Designing a minibinder for ubiquitin-conjugating enzyme E2 G2

The target was ubiquitin-conjugating enzyme E2 G2: MAEYKQLTLNPPEGIVAGPMNEENFFEWEALIMGPEDTCFEFGVFPAILSFPLDYPLSPPKMRFTCEMFHPNIYPDGRVCISILHAPGDDPMGYESSAERWSPVQSVEKILLSVVSMLAEPNDESGANVDASKMWRDDREQFYRIAKQTVQKSLGL

The starting binder was: QSKFEDIQDIIRDVIQEAANGGHHSAEDLIEEIIEKMEEVIEENDDHPIKQFLKMLIKRLRRLLRR

The predicted pose of the binder on its target:
Amino acid sequence: MAEYKQLTLNPPEGIVAGPMNEENFFEWEALIMGPEDTCFEFGVFPAILSFPLDYPLSPPKMRFTCEMFHPNIYPDGRVCISILHAPGDDPMGYESSAERWSPVQSVEKILLSVVSMLAEPNDESGANVDASKMWRDDREQFYRIAKQTVQKSLGL
Amino acid sequence: QSKFEDIQDIIRDVIQEAANGGHHSAEDLIEEIIEKMEEVIEENDDHPIKQFLKMLIKRLRRLLRR
């Protein structure tokens, strides 16, 4: 509840998030605007955060519900970044210095990390192998495909 | 339909309506999008919708100044 109030009163730039309805605080929706000066600029990307019953001991799961083309997002929309994984849950071999989930993390921190991930794709995970390869080997084609997903997010 | 789906629908409708108009430049299109979003903000009391649209307008205005 406190996190919802804080996000409502002082939302991060380009982010709105909150419970889908007032009766279930374990399912949240978010809208994430693509970071400025990136190929995702002006995209409006919907996502769902699903909280486990033992939250904040375990991190929520986050999934974009629109088409995304990004190295750190599975083709089905699941977000794969280190903050969403506890230490010892290392499916992608994250760097030892990468920030992991802990009970003192917040939804705001997760959302800011996702925006940072969109702005700067990295080797943190290779959830989409095709996107990862294209980011490294054919950056212009990556931009073209990413911009198509921006248009789709707007219904164009 | 969730409040966030409403935001998405509003944005899509505004952009499509502006894009269907005859425009001579990208700047003209962006200015029309901003104008239509400002109208929605004035007609809507839903705080999440207004906040998101205000942020989008802010970014579009920065784009015009480049």
């Amino acid at each position: 509840m406190a996190e919802y109030k804080q996000l409502t009163l002082n939302p991060p730039e380009g982010i709105v998030a909150g419970p889908m309805n007032e009766e279930n605080f374990f399912e949240w929706e978010a809208l994430i605007m693509g970071p400025e000066d990136t190929c995702f600029e002006f995209g409006v990307f919907p996502a769902i955060l699903s909280f486990p019953l033992d939250y904040p001991l375990s991190p929520p799961k986050m999934r974009f519900t629109c088409e995304m083309f990004h190295p750190n997002i599975y083709p089905d929309g699941r977000v794969c970044i280190s903050i969403l994984h506890a230490p010892g849950d290392d499916p992608m071999g994250y760097e030892s210095s990468a920030e992991r989930w802990s009970p003192v993390q917040s939804v705001e921190k997760i959302l800011l990390s996702v925006v940072s991930m969109l702005a700067e794709p990295n080797d943190e995970s290779g959830a989409n192998v095709d996107a990862s390869k294209m980011w490294r080997d054919d950056r212009e084609q990556f931009y073209r495909i990413a911009k198509q997903t921006v248009q789709k997010s707007l219904g164009l | 339909q969730s409040k966030f789906e409403d935001i998405q629908d509003i944005i899509r409708d505004v952009i499509q309506e502006a894009a269907n108009g005859g425009h001579h430049s990208a700047e003209d299109l962006i200015e029309e999008i901003i104008e239509k979003m400002e109208e929605v903000i004035e007609e809507n009391d839903d705080h999440p919708i207004k906040q998101f649209l205000k942020m989008l307008i802010k970014r579009l205005r920065r784009l015009l100044r480049r």

All structures and binding changes described here were predicted by computation, not measured.

The first mutant was F4→M/R59→G. Binder F4, in helix 1, lay against target strand residues V16, A17 and E29 through L31, while R59, in helix 3, touched target M33 and hydrogen-bonded to the G34 backbone. The pair was computed to be neutral and was dropped. Methionine kept the ring's partners and glycine lost the arginine's, so opposing effects may have cancelled.

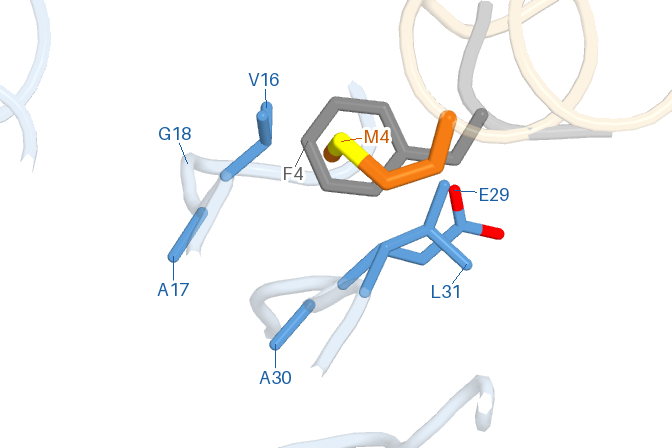
F4→M, with the old side chain gray, the new one orange, and target V16, A17, E29 and L31 in blue. Each close-up shows one of several predicted models, with close polar atoms joined by dashes; the text counts only contacts that most of the models share.

Q8→L/L63→Y changed a helix 1 glutamine touching target L31 and P46, and a helix 3 leucine on target F42. Computed to be favorable, it became the running best. Binder L8 also reached target V44, while Y63 stayed on F42. Leucine plausibly suited this nonpolar patch better than an amide, though neither edit was tested alone.

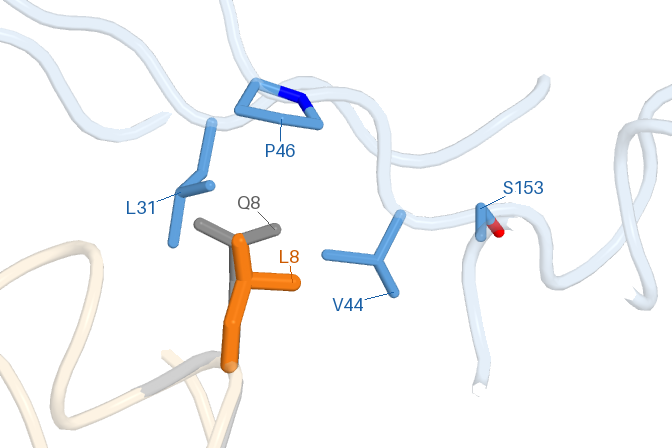
Q8→L with target L31, V44 and P46.

In L56→M/R59→V, both original residues rested on target M33, and the arginine also bonded to target E13 and G34. The computed effect was neutral, and the running best stood. Methionine added target V44 and valine added F42, so nonpolar contact perhaps offset the lost polar bonds.

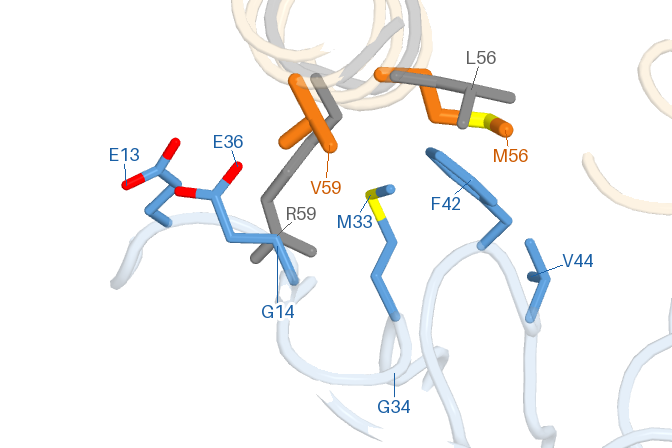
L56→M/R59→V with target E13, M33, G34, F42 and V44.

Next came I15→K/F52→L. Binder I15, in helix 1, met target L154 and L156; F52, in helix 3, covered target V16, L31, M33 and V44. The mutant was computed to be strongly unfavorable and was discarded. It could not be placed reliably, but a charge among leucines and a smaller hydrophobic side chain were both plausible costs.

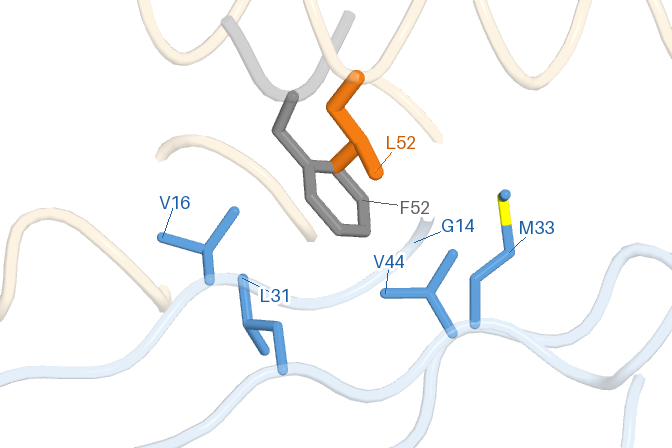
F52→L with target V16, L31, M33 and V44.

R12→K/F52→P replaced the same ring and a helix 1 arginine hydrogen-bonded to the target's S153 backbone. This too was computed to be strongly unfavorable and was rejected. No dependable binding geometry emerged. Proline probably disturbed helix 3 besides removing the ring, although lysine may have contributed.

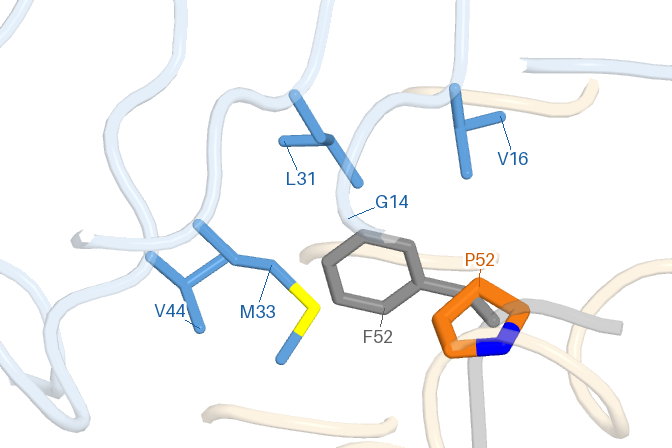
F52→P with target V16, L31, M33 and V44.

S2→T/F4→M altered a loop serine hydrogen-bonded to target E29 and the phenylalanine on the target's strands. The prediction was favorable, and both edits were kept. Threonine held the bond and added packing against E29, which also bonded to the backbone of binder K3 and M4. The binder's N-terminus may have settled more closely, but neither edit could be credited separately.

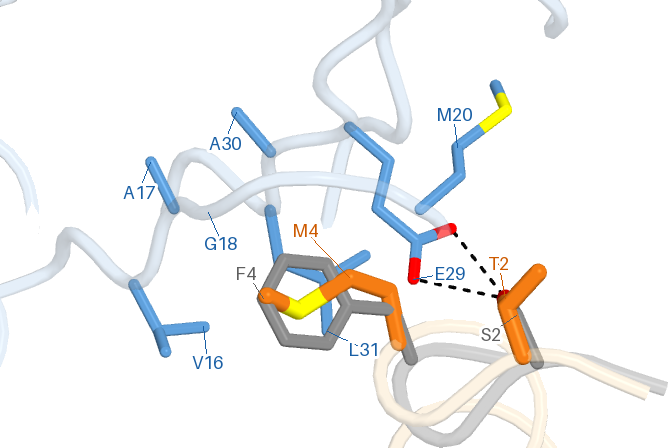
S2→T/F4→M with target V16, M20, E29 and L31.

M55→T shortened a helix 3 side chain lying along target P11, E13 and G14. This single edit was computed to be favorable and was carried forward. Threonine touched target E13 and M33, binder F52 reached target G14, and binder K58 replaced R62 as the salt-bridge partner of E13. The smaller residue probably let the helix sit closer.

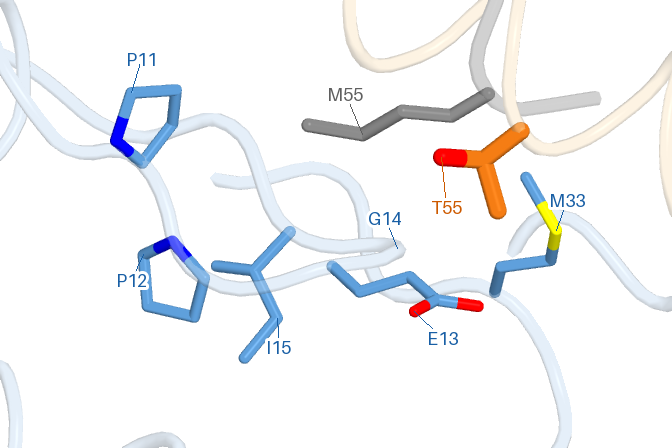
M55→T with target P11, E13, G14 and M33.

E5→Y/F52→W removed a helix 1 negative charge near target E29 and enlarged the ring that sat among target V16, L31, M33 and V44. The computed result was strongly unfavorable, and neither edit survived. With no trustworthy arrangement to inspect, the likeliest explanation was that tryptophan did not fit, outweighing any relief of charge repulsion.

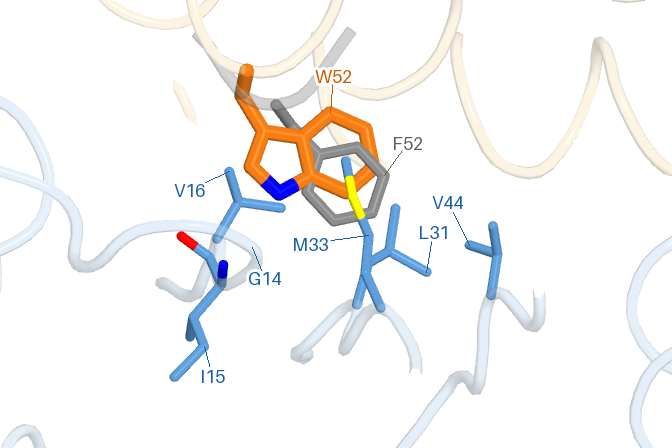
F52→W with target V16, L31, M33 and V44.

F52→I/R62→K exchanged that ring for a branched chain and altered a helix 3 arginine paired with target E36. It was computed to be unfavorable and was set aside. Lysine bridged both E36 and D37 of the target, but isoleucine lost target G14, I15 and V44, suggesting an underfilled hydrophobic site.

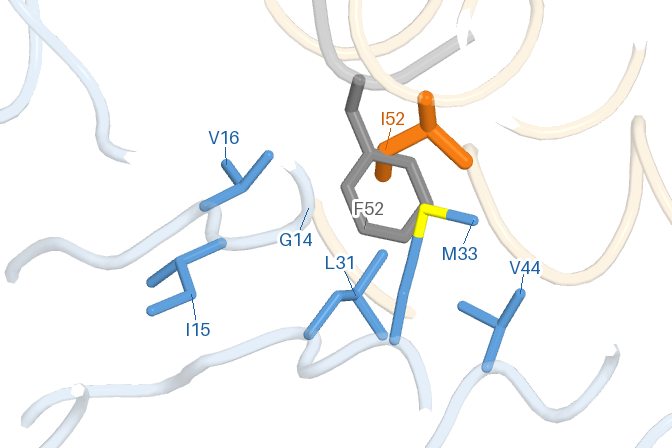
F52→I with target G14, I15, V16, L31, M33 and V44.

P48→S/L56→Y changed two helix 3 residues that touched target T8 and M33, respectively. The pair joined the running best after being computed to be favorable. Serine only grazed the target, whereas tyrosine spanned target M33, F42 and V44 and hydrogen-bonded to the F42 backbone. That mix of packing and polar anchoring was a likely benefit, though losing the proline may also have mattered.

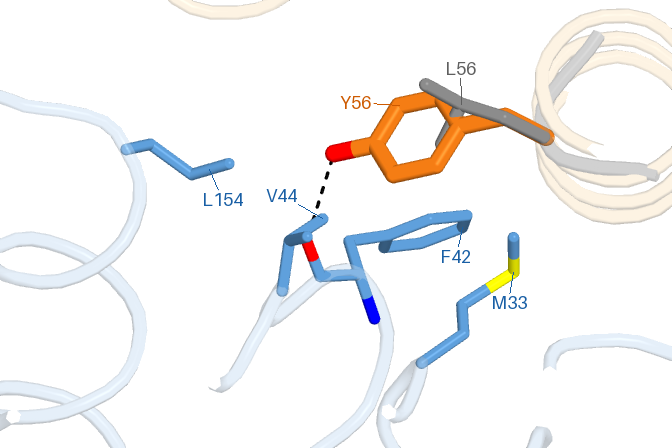
L56→Y with target M33, F42 and V44.

In R12→Q/E32→F, the arginine had bonded to the target's S153 backbone and touched L154 and G155, while the glutamate, in helix 2, had no lasting target contact. The mutant was computed to be favorable and was adopted. Glutamine kept the same partners and phenylalanine found none, so the contacts did not explain the gain.

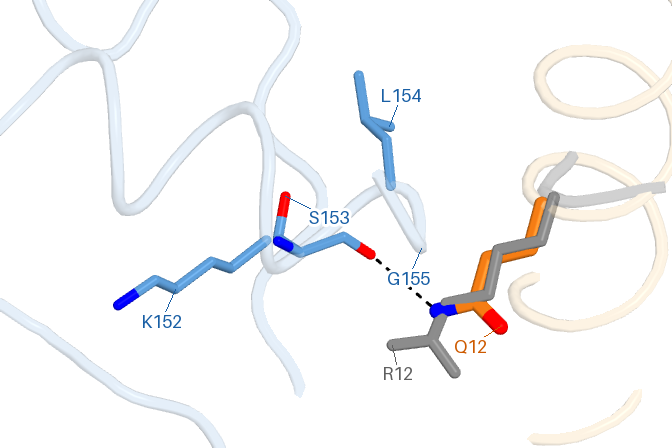
R12→Q with target S153, L154 and G155.

I15→V/Y63→F trimmed the isoleucine beside target L154 and L156 and the tyrosine on target F42. Predicted binding was essentially unchanged, and the running best was retained. Both replacements kept those contacts, suggesting that the lost carbon and hydroxyl mattered little.

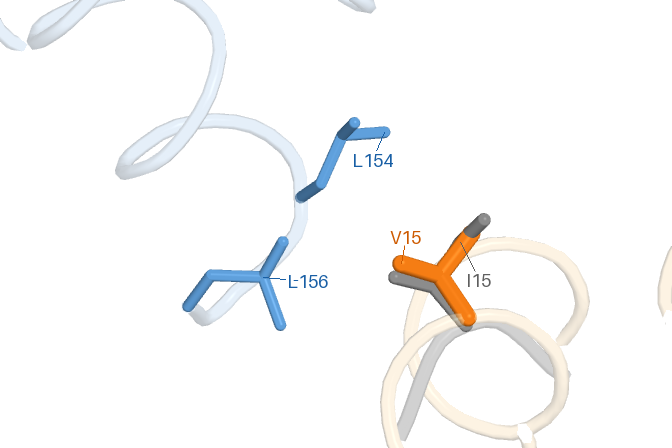
I15→V with target L154 and L156.

I15→L/R66→Y reshaped that isoleucine and replaced the binder's terminal arginine, which formed salt bridges with target D37 and E41. Computed to be strongly unfavorable, it was abandoned. Leucine no longer reached target L156, and tyrosine made no stable contact. Poorer shape fit and lost charge pairing could both have been responsible.

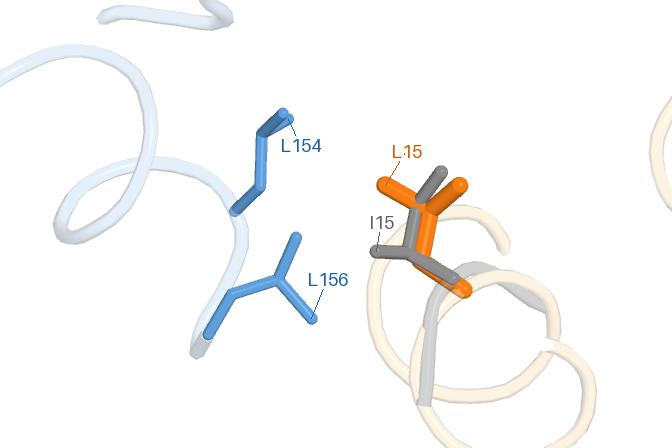
I15→L with target L154 and L156.

F52→L/R66→Y replaced the same arginine along with the ring on the target's central hydrophobic patch. This combination was computed to be unfavorable and was not kept. Leucine lost target I15, L31 and V44, and the terminal salt bridges vanished again. The shared edit cast suspicion on R66→Y without isolating it.

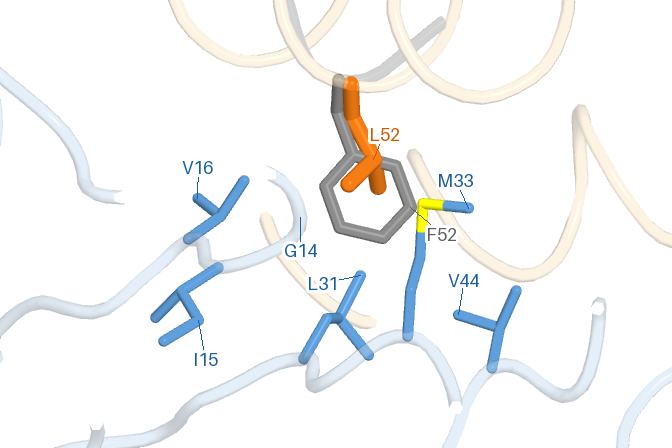
F52→L with target I15, V16, L31, M33 and V44.

Y56→F/L60→V removed the hydroxyl of the tyrosine bonded to the target's F42 backbone and shortened a helix 3 leucine touching F42. The prediction was unfavorable, leaving the running best in place. Valine still met target F42, but phenylalanine lost both bond and packing there and touched target L154 instead. The hydroxyl may have held the ring in position.

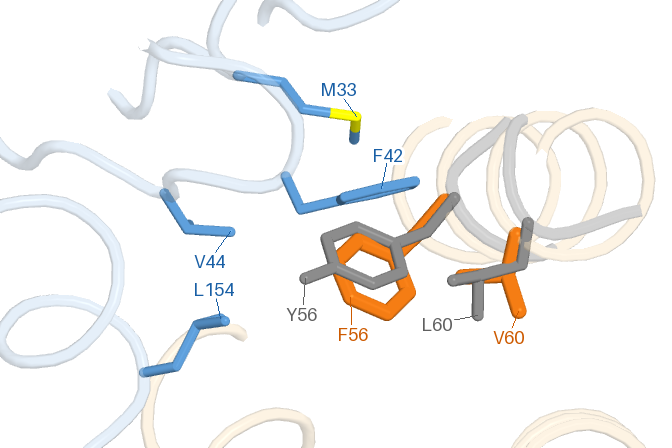
Y56→F/L60→V with target M33, F42, V44 and L154.

L60→F/R62→F put rings in place of that leucine on target F42 and the arginine paired with target E36. The mutant was computed to be unfavorable and was dropped. Each ring kept its predecessor's neighbor, but the salt bridge was gone. A nonpolar ring probably suited the acidic loop poorly, and crowding at position 60 was also possible.

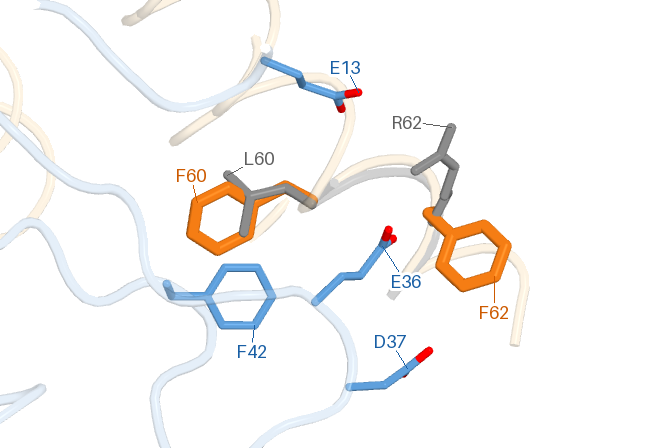
L60→F/R62→F with target E36, D37 and F42.

The overall best design carried S2→T/F4→M/Q8→L/R12→Q/E32→F/P48→S/M55→T/L56→Y/L63→Y. It was computed to be far more favorable than the start, with a confidently predicted interface.

Its sequence was: QTKMEDILDIIQDVIQEAANGGHHSAEDLIEFIIEKMEEVIEENDDHSIKQFLKTYIKRLRRYLRR

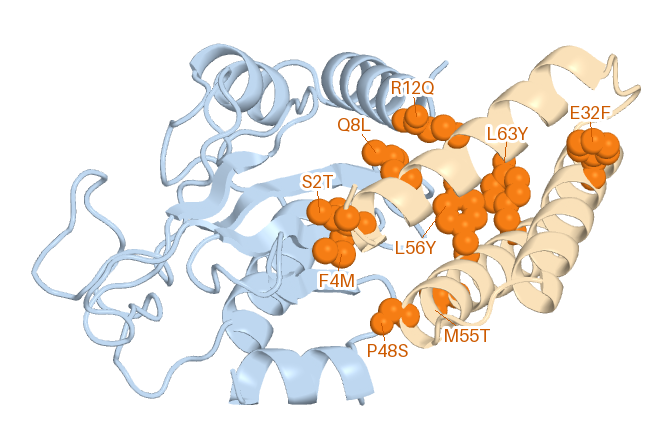
The final complex, with the target pale blue, the binder pale orange and side chains that differ from the start as orange spheres.

The predictions favored a hydrophobic face built from binder helices 1 and 3. At its center, F52 covered target V16, L31, M33 and V44; every mutant replacing it fared worse, although each carried a second edit. Binder M4, I7, L8 and I11 extended this face across the target's strands, with isoleucine or valine at position 15 against target L154 and L156. Helix 3 did best with a compact threonine at 55, a hydrogen-bonding tyrosine at 56, and L60 and an aromatic residue at 63 on target F42.

At the rim, the favored design offered hydrogen bonds from T2 and Q12 to target E29 and S153, and positive charges at 58, 59, 62 and 66 for target E13, E36, D37 and E41, although R59 appeared replaceable. On the evidence of paired edits, the predictions argued against resizing F52, placing lysine or leucine at 15, removing the Y56 hydroxyl, or trading the arginines at 62 and 66 for aromatic rings.